Side-chain preferences of an antibody Fv against a sulfur carrier protein

The target is the molybdopterin synthase sulfur carrier subunit from Caldisericota: MKLKVYGLFREKSGIEEVELAGANFLEILENLIKKAPMLKSDVFDENIKLKENVYLLNGRNINLLEGIETQVKDGDTITVFPIITGG

The starting Fv is: VH: QVQLVQSGAEVKKPGASVKVSCKASGYSSGLHLDHWVRQAPGQGLEWMGRISELIDETKYAPRLQDRVTMTRDTSTSTVYMELSSLRSEDTAVYYCARLYRATPPQKHYWGQGTTVTVSS VL: DVVMTQSPLSLPVTLGQPASISCKSSQSLVDSNGDTELNWFQQRPGQSPRRLIYEASNRASGVPDRFSGSGSGTDFTLKISRVEAEDVGVYYCMQDVELPYTFGQGTRLEIK

Predicted starting complex, target first:
Amino acid sequence: MKLKVYGLFREKSGIEEVELAGANFLEILENLIKKAPMLKSDVFDENIKLKENVYLLNGRNINLLEGIETQVKDGDTITVFPIITGG
Amino acid sequence: QVQLVQSGAEVKKPGASVKVSCKASGYSSGLHLDHWVRQAPGQGLEWMGRISELIDETKYAPRLQDRVTMTRDTSTSTVYMELSSLRSEDTAVYYCARLYRATPPQKHYWGQGTTVTVSS
Amino acid sequence: DVVMTQSPLSLPVTLGQPASISCKSSQSLVDSNGDTELNWFQQRPGQSPRRLIYEASNRASGVPDRFSGSGSGTDFTLKISRVEAEDVGVYYCMQDVELPYTFGQGTRLEIK
Repeated sequence: MKLKVYGLFREKSGIEEVELAGANFLEILENLIKKAPMLKSDVFDENIKLKENVYLLNGRNINLLEGIETQVKDGDTITVFPIITGG
Repeated sequence: QVQLVQSGAEVKKPGASVKVSCKASGYSSGLHLDHWVRQAPGQGLEWMGRISELIDETKYAPRLQDRVTMTRDTSTSTVYMELSSLRSEDTAVYYCARLYRATPPQKHYWGQGTTVTVSS
Repeated sequence: DVVMTQSPLSLPVTLGQPASISCKSSQSLVDSNGDTELNWFQQRPGQSPRRLIYEASNRASGVPDRFSGSGSGTDFTLKISRVEAEDVGVYYCMQDVELPYTFGQGTRLEIK
């Protein structure tokens, strides 16, 4: 799968686009963290909970799908960037 | 599913050390926390510490931190708990537990327990 | 340390009747994400513990729907709507919001 990184995640990792393996979003994110360890605390908290960011599968937010268990296949495009926080 | 298999029972003298292993089989992912919990005979549960493969971090209960060391061997899917300077009050069943939070519903697996007896 | 106080510590119940176990924490169990990090464990005689409830009210996989958790902040309850013979054991609440993680004293459930 092709994964695109934007915003602060791109600045911190130096990654714009990378090919990653995985059958679902969780596996893709795990492999992203292995390739870009500096993003560990931006994606997962210390209790291995997914932090609130923007996670898209082919332009659709995974919250509208099956969340982190959303299945992925070859040819899919995944997009990850931080949410701009507002109280 | 995940299965956690712990090393066998141990009998130790005061002042010795013990190292308990916990080998995981089944689903393989680094997105988990491994905990160690002990239970003295007839007593409740006491949390000893946790280890995170993902962030390569270990946290210990302050009461034990001077005597406990938790390590992992990713190549064998095994985590270890070593407790030094053993005392009779360390006699307990020692459990490993693995928590997966990222996959709803959350999954929590326990090893079978390892009895450690500390006696003169 | 967060103190977890269970009541009752011993709970004899007639088969088929409801059971209720209280757990109180010395401080709020709501984490920075707004999640309530209160767990309930069951330990059957001679067995390892298993988790029944996570985040105060979510049943773990494979847990019968006669088990339910409720509560918020510092006051929590585990309910068994109809006690069955296999429910005999010790029940523990546990918080995993503040280090060190802590358990309640345990509630021993027996069939009378």

The site spans helical target residues, including L26, E30, I33 and K40, the loop from F44 to K49, and E69 in another loop. Target residues carry no prefix, while H: and L: mark the binder's heavy and light chains, each numbered sequentially. Initially, CDR-H1 reaches from L26 and E30 to I48, CDR-H2 lies against K40, F44 and E46, and CDR-H3 meets N47 to K49 and E69. Acidic light-chain residues form salt bridges with K49. Every statement about binding, like every structure, comes from computation rather than measurement.

The mutant H:L31→F + H:Q106→D is predicted to bind more weakly than the start, which remains the current lead. In CDR-H1, H:L31 nestles among L26, E30, F44 and I48, while H:Q106 in CDR-H3 only grazes K49. A phenyl ring may crowd the leucine's niche, but the mutant cannot be placed reliably, and neither edit can be singled out.

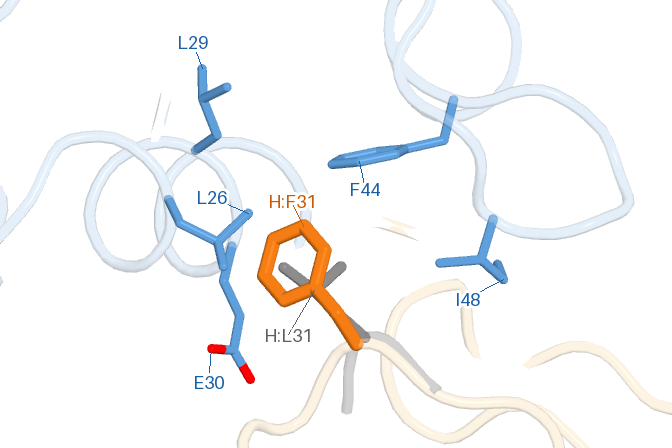
H:L31→F beside L26, E30, F44 and I48, with the old side chain gray, the new one orange and target residues blue. Here and below, any dashes link polar atoms that lie close in one sampled model; the description keeps to bonds found in a majority of the models.

With H:I55→H, predicted binding is improved, and this mutant becomes the current lead. The CDR-H2 isoleucine touches only E46. Histidine lies against S41, D45 and E46 and hydrogen-bonds to S41 and the backbone of F44 and D45, while neighbouring H:L54 gains packing against K40. A flat ring seems to fit this junction of helix and loop better than a branched chain.

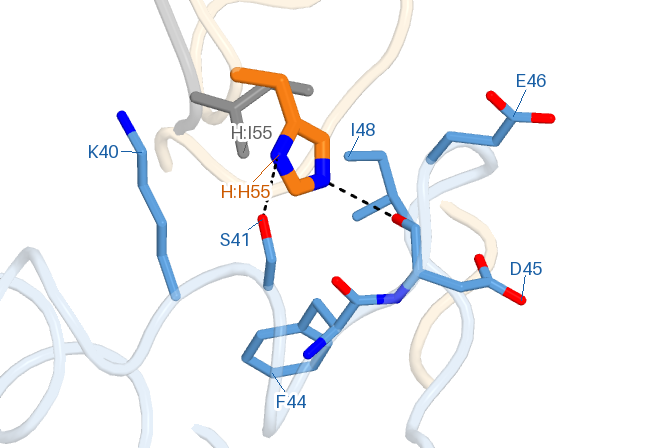
H:I55→H with target residues S41, F44, D45 and E46.

Next door, H:L54→I reduces predicted binding. Leucine contacts K40, F44 and I48, and its backbone hydrogen-bonds to K40. Isoleucine is similarly hydrophobic but branches closer to the backbone, so shape may be the difficulty, although the mutant's modelled position is too uncertain to confirm this.

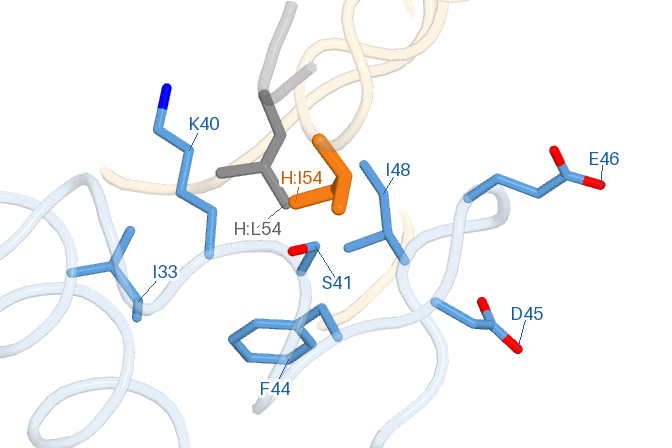
H:L54→I among target residues I33, K40, F44 and I48.

The pair H:L33→V + H:T103→Q is also predicted to bind more weakly. In CDR-H1, the shorter valine keeps I48 but no longer reaches N47. In CDR-H3, glutamine exchanges the threonine's contacts with I68 and E69 for packing against L26. Either change could account for the decline.

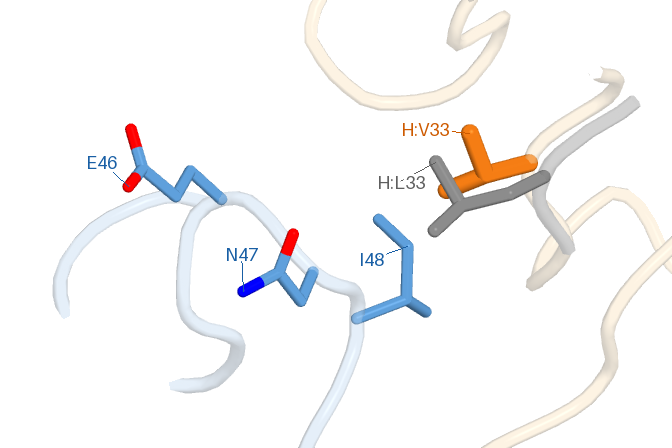
H:L33→V near target residues E46, N47 and I48.

For H:S29→F in CDR-H1, predicted binding is reduced. The serine hydrogen-bonds to E30, whereas phenylalanine merely rests against E27 and E30. The backbone hydrogen bond from H:G30 to E30 also disappears, as does the contact of H:L31 with L26. A bulky nonpolar ring appears to be a poor substitute for a hydroxyl beside these carboxylates.

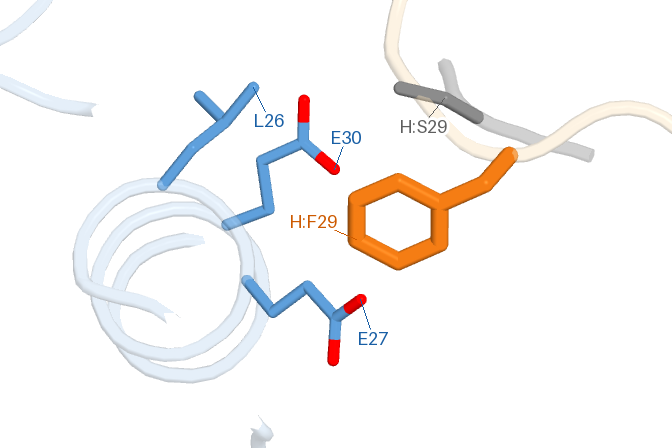
H:S29→F facing target residues L26, E27 and E30.

The mutant H:H55→F + H:P104→R is predicted to bind more tightly, and both edits pass into the current lead. Phenylalanine gives up the histidine's hydrogen bonds but spreads across K40, S41, D45, E46 and I48, although H:L31 loses touch with I48. In CDR-H3, arginine only brushes E69, as proline does. Broader packing by the ring is the likelier explanation, but this mutant does not separate the edits.

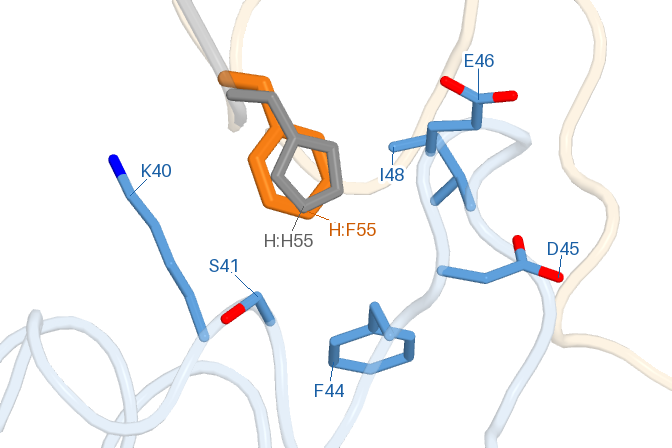
H:H55→F with target residues K40, S41, D45, E46 and I48.

Combining H:R50→S + H:R104→D lowers predicted binding. H:R50 in CDR-H2 hydrogen-bonds to N47, whereas the much shorter serine makes no lasting contact. Aspartate, meanwhile, brings a negative charge close to E69. The lost bond, charge repulsion or both may be responsible, and renewed contact between H:L31 and I48 does not compensate.

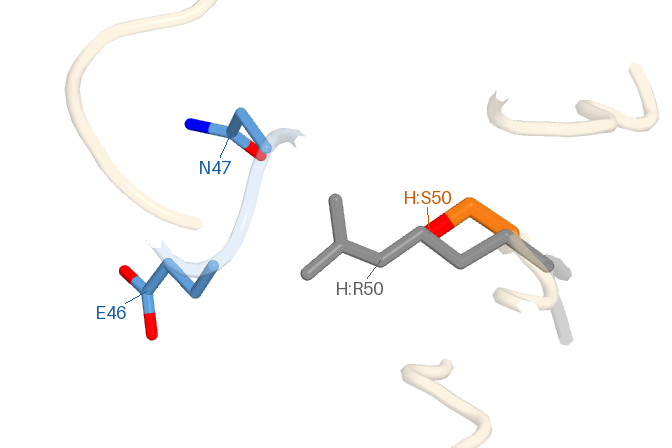
H:R50→S near target residues E46 and N47.

With H:F55→N, predicted binding is greatly reduced. The ring's broad packing gives way to an asparagine with no stable hold on the target. The losses extend further: H:S29 and H:L54 lose their hydrogen bonds to E30 and K40, respectively, and H:L31 leaves L26 while regaining I48. This suggests that a large side chain here helps seat both CDR-H1 and CDR-H2.

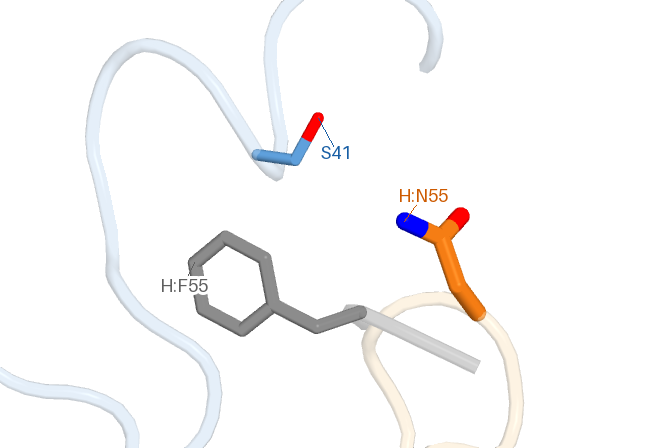
H:F55→N near target residue S41, with the old binder laid onto the new pose.

In CDR-L2, L:E55→D leaves predicted binding essentially unchanged and is not kept. The shorter aspartate retains the charge, but the salt bridge with K49 dwindles to a marginal contact. That bridge seems dispensable, perhaps because CDR-L1 also supplies acidic partners for K49.

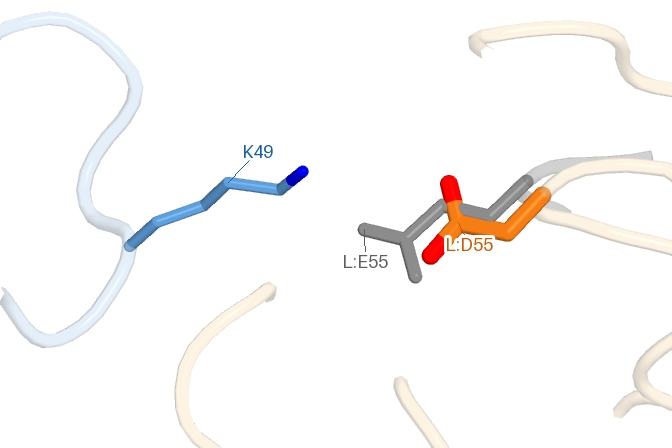
L:E55→D beside target residue K49.

The edit H:G30→I improves predicted binding and joins the current lead. Isoleucine preserves the glycine's backbone hydrogen bond to E30 and adds packing against E30 and K34, probably along the carbon stems of these charged side chains. Elsewhere, H:L31 gains I48, H:L54 gains I33 and H:A102 gains L26, while H:T103 loses E69. The benefit may therefore include a closer fit beyond CDR-H1.

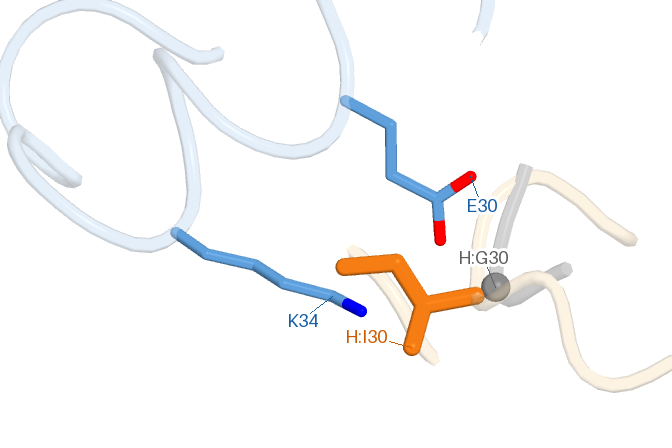
H:G30→I with target residues E30 and K34.

Predicted binding stays about the same with L:Y101→D, so the current lead stands. This CDR-L3 tyrosine hydrogen-bonds to N47 in the starting design but by now only skims it, and aspartate finds no consistent partner. There is apparently little here to lose.

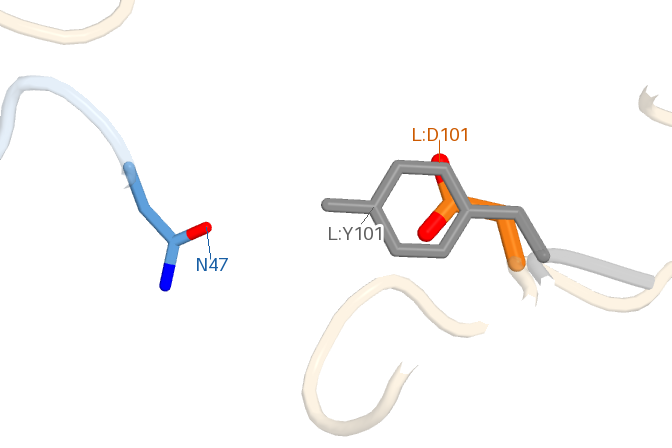
L:Y101→D near target residue N47.

Made again, now alongside H:I30, H:S29→F is predicted to weaken binding. The ring touches L26, E27 and E30, but the serine's hydrogen bond to E30 is gone and H:L54 parts from I33. In both backgrounds, added packing seems unable to replace the polar interaction.

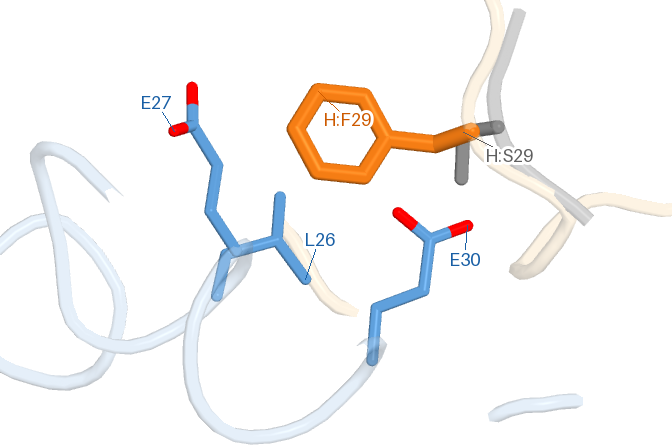
H:S29→F with target residues L26, E27 and E30.

The H:I30→H mutant is likewise predicted to bind more weakly than the current lead. The backbone hydrogen bond to E30 survives, but packing against E30 and K34 is lost, along with the contacts of H:L31 with I48 and H:A102 with L26. Since glycine and histidine both fall short of isoleucine, the position seems to reward aliphatic packing more than size alone.

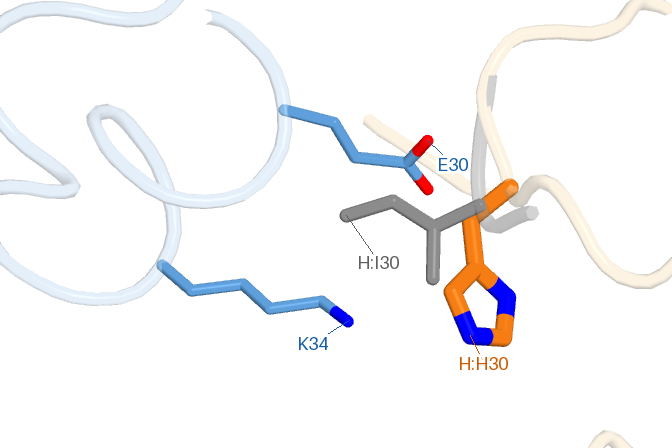
H:I30→H beside target residues E30 and K34.

L:E55→T makes no appreciable difference to predicted binding and is not carried forward. In the current lead the glutamate is already at the fringe of K49, and threonine makes no sustained contact. Together with the aspartate mutant, this suggests that neither length nor charge matters much here.

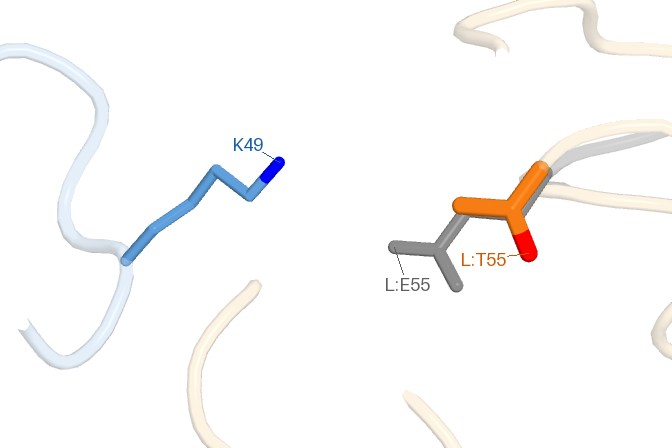
L:E55→T near target residue K49.

With H:R104→N, predicted binding is effectively unchanged, and arginine stays. Both residues hydrogen-bond to E69 through their own backbone, which plausibly explains why the positive charge is not needed.

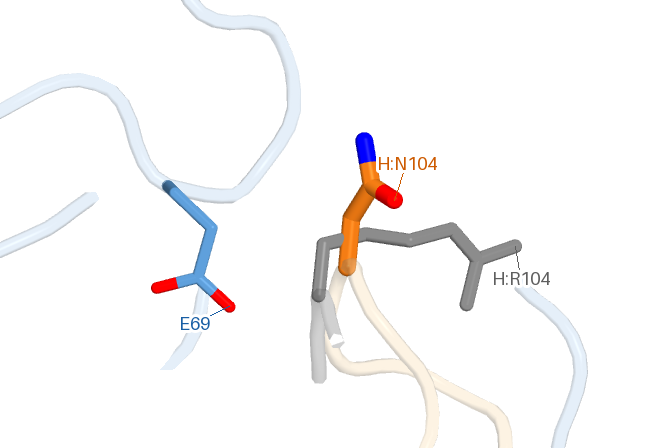
H:R104→N beside target residue E69.

The best design overall carries H:G30→I + H:I55→F + H:P104→R and is predicted to bind far more tightly than the start, with moderate confidence in its modelled interface. Its sequence is: VH: QVQLVQSGAEVKKPGASVKVSCKASGYSSILHLDHWVRQAPGQGLEWMGRISELFDETKYAPRLQDRVTMTRDTSTSTVYMELSSLRSEDTAVYYCARLYRATRPQKHYWGQGTTVTVSS VL: DVVMTQSPLSLPVTLGQPASISCKSSQSLVDSNGDTELNWFQQRPGQSPRRLIYEASNRASGVPDRFSGSGSGTDFTLKISRVEAEDVGVYYCMQDVELPYTFGQGTRLEIK

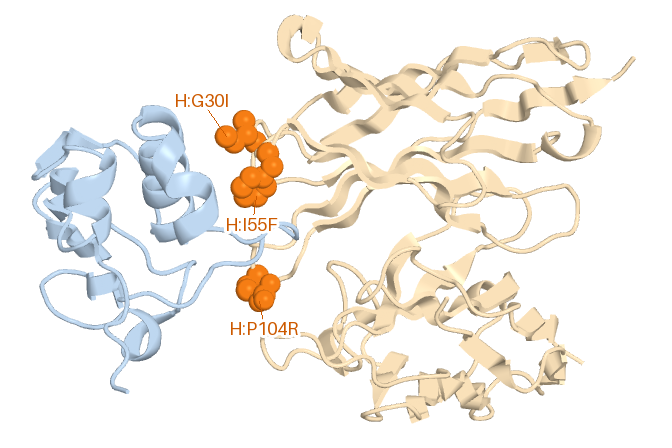
The whole final complex, with the target pale blue, the binder pale orange and side chains that differ from the start as orange spheres.

Against this target, the predictions favor an interface carried mainly by CDR-H1 and CDR-H2. They favor an aromatic ring at H:55, phenylalanine in the best design, lying across K40, S41 and the loop from F44 to I48. They also favor a branched aliphatic residue at H:30 against E30 and K34, a small hydrogen-bonding residue at H:29 for E30, and leucine at H:54 against I33, F44 and I48. Keeping H:L31, H:L33 and H:R50 looks prudent, although that evidence comes from paired edits. The acidic L:D31, L:D35 and L:E37 still pair with K49 but remain untested, whereas L:E55, L:Y101 and H:R104 tolerate the single edits tried. The choices to avoid are asparagine at H:55 above all, then phenylalanine at H:29, glycine or histidine at H:30, isoleucine at H:54, and possibly a negative charge at H:104 beside E69.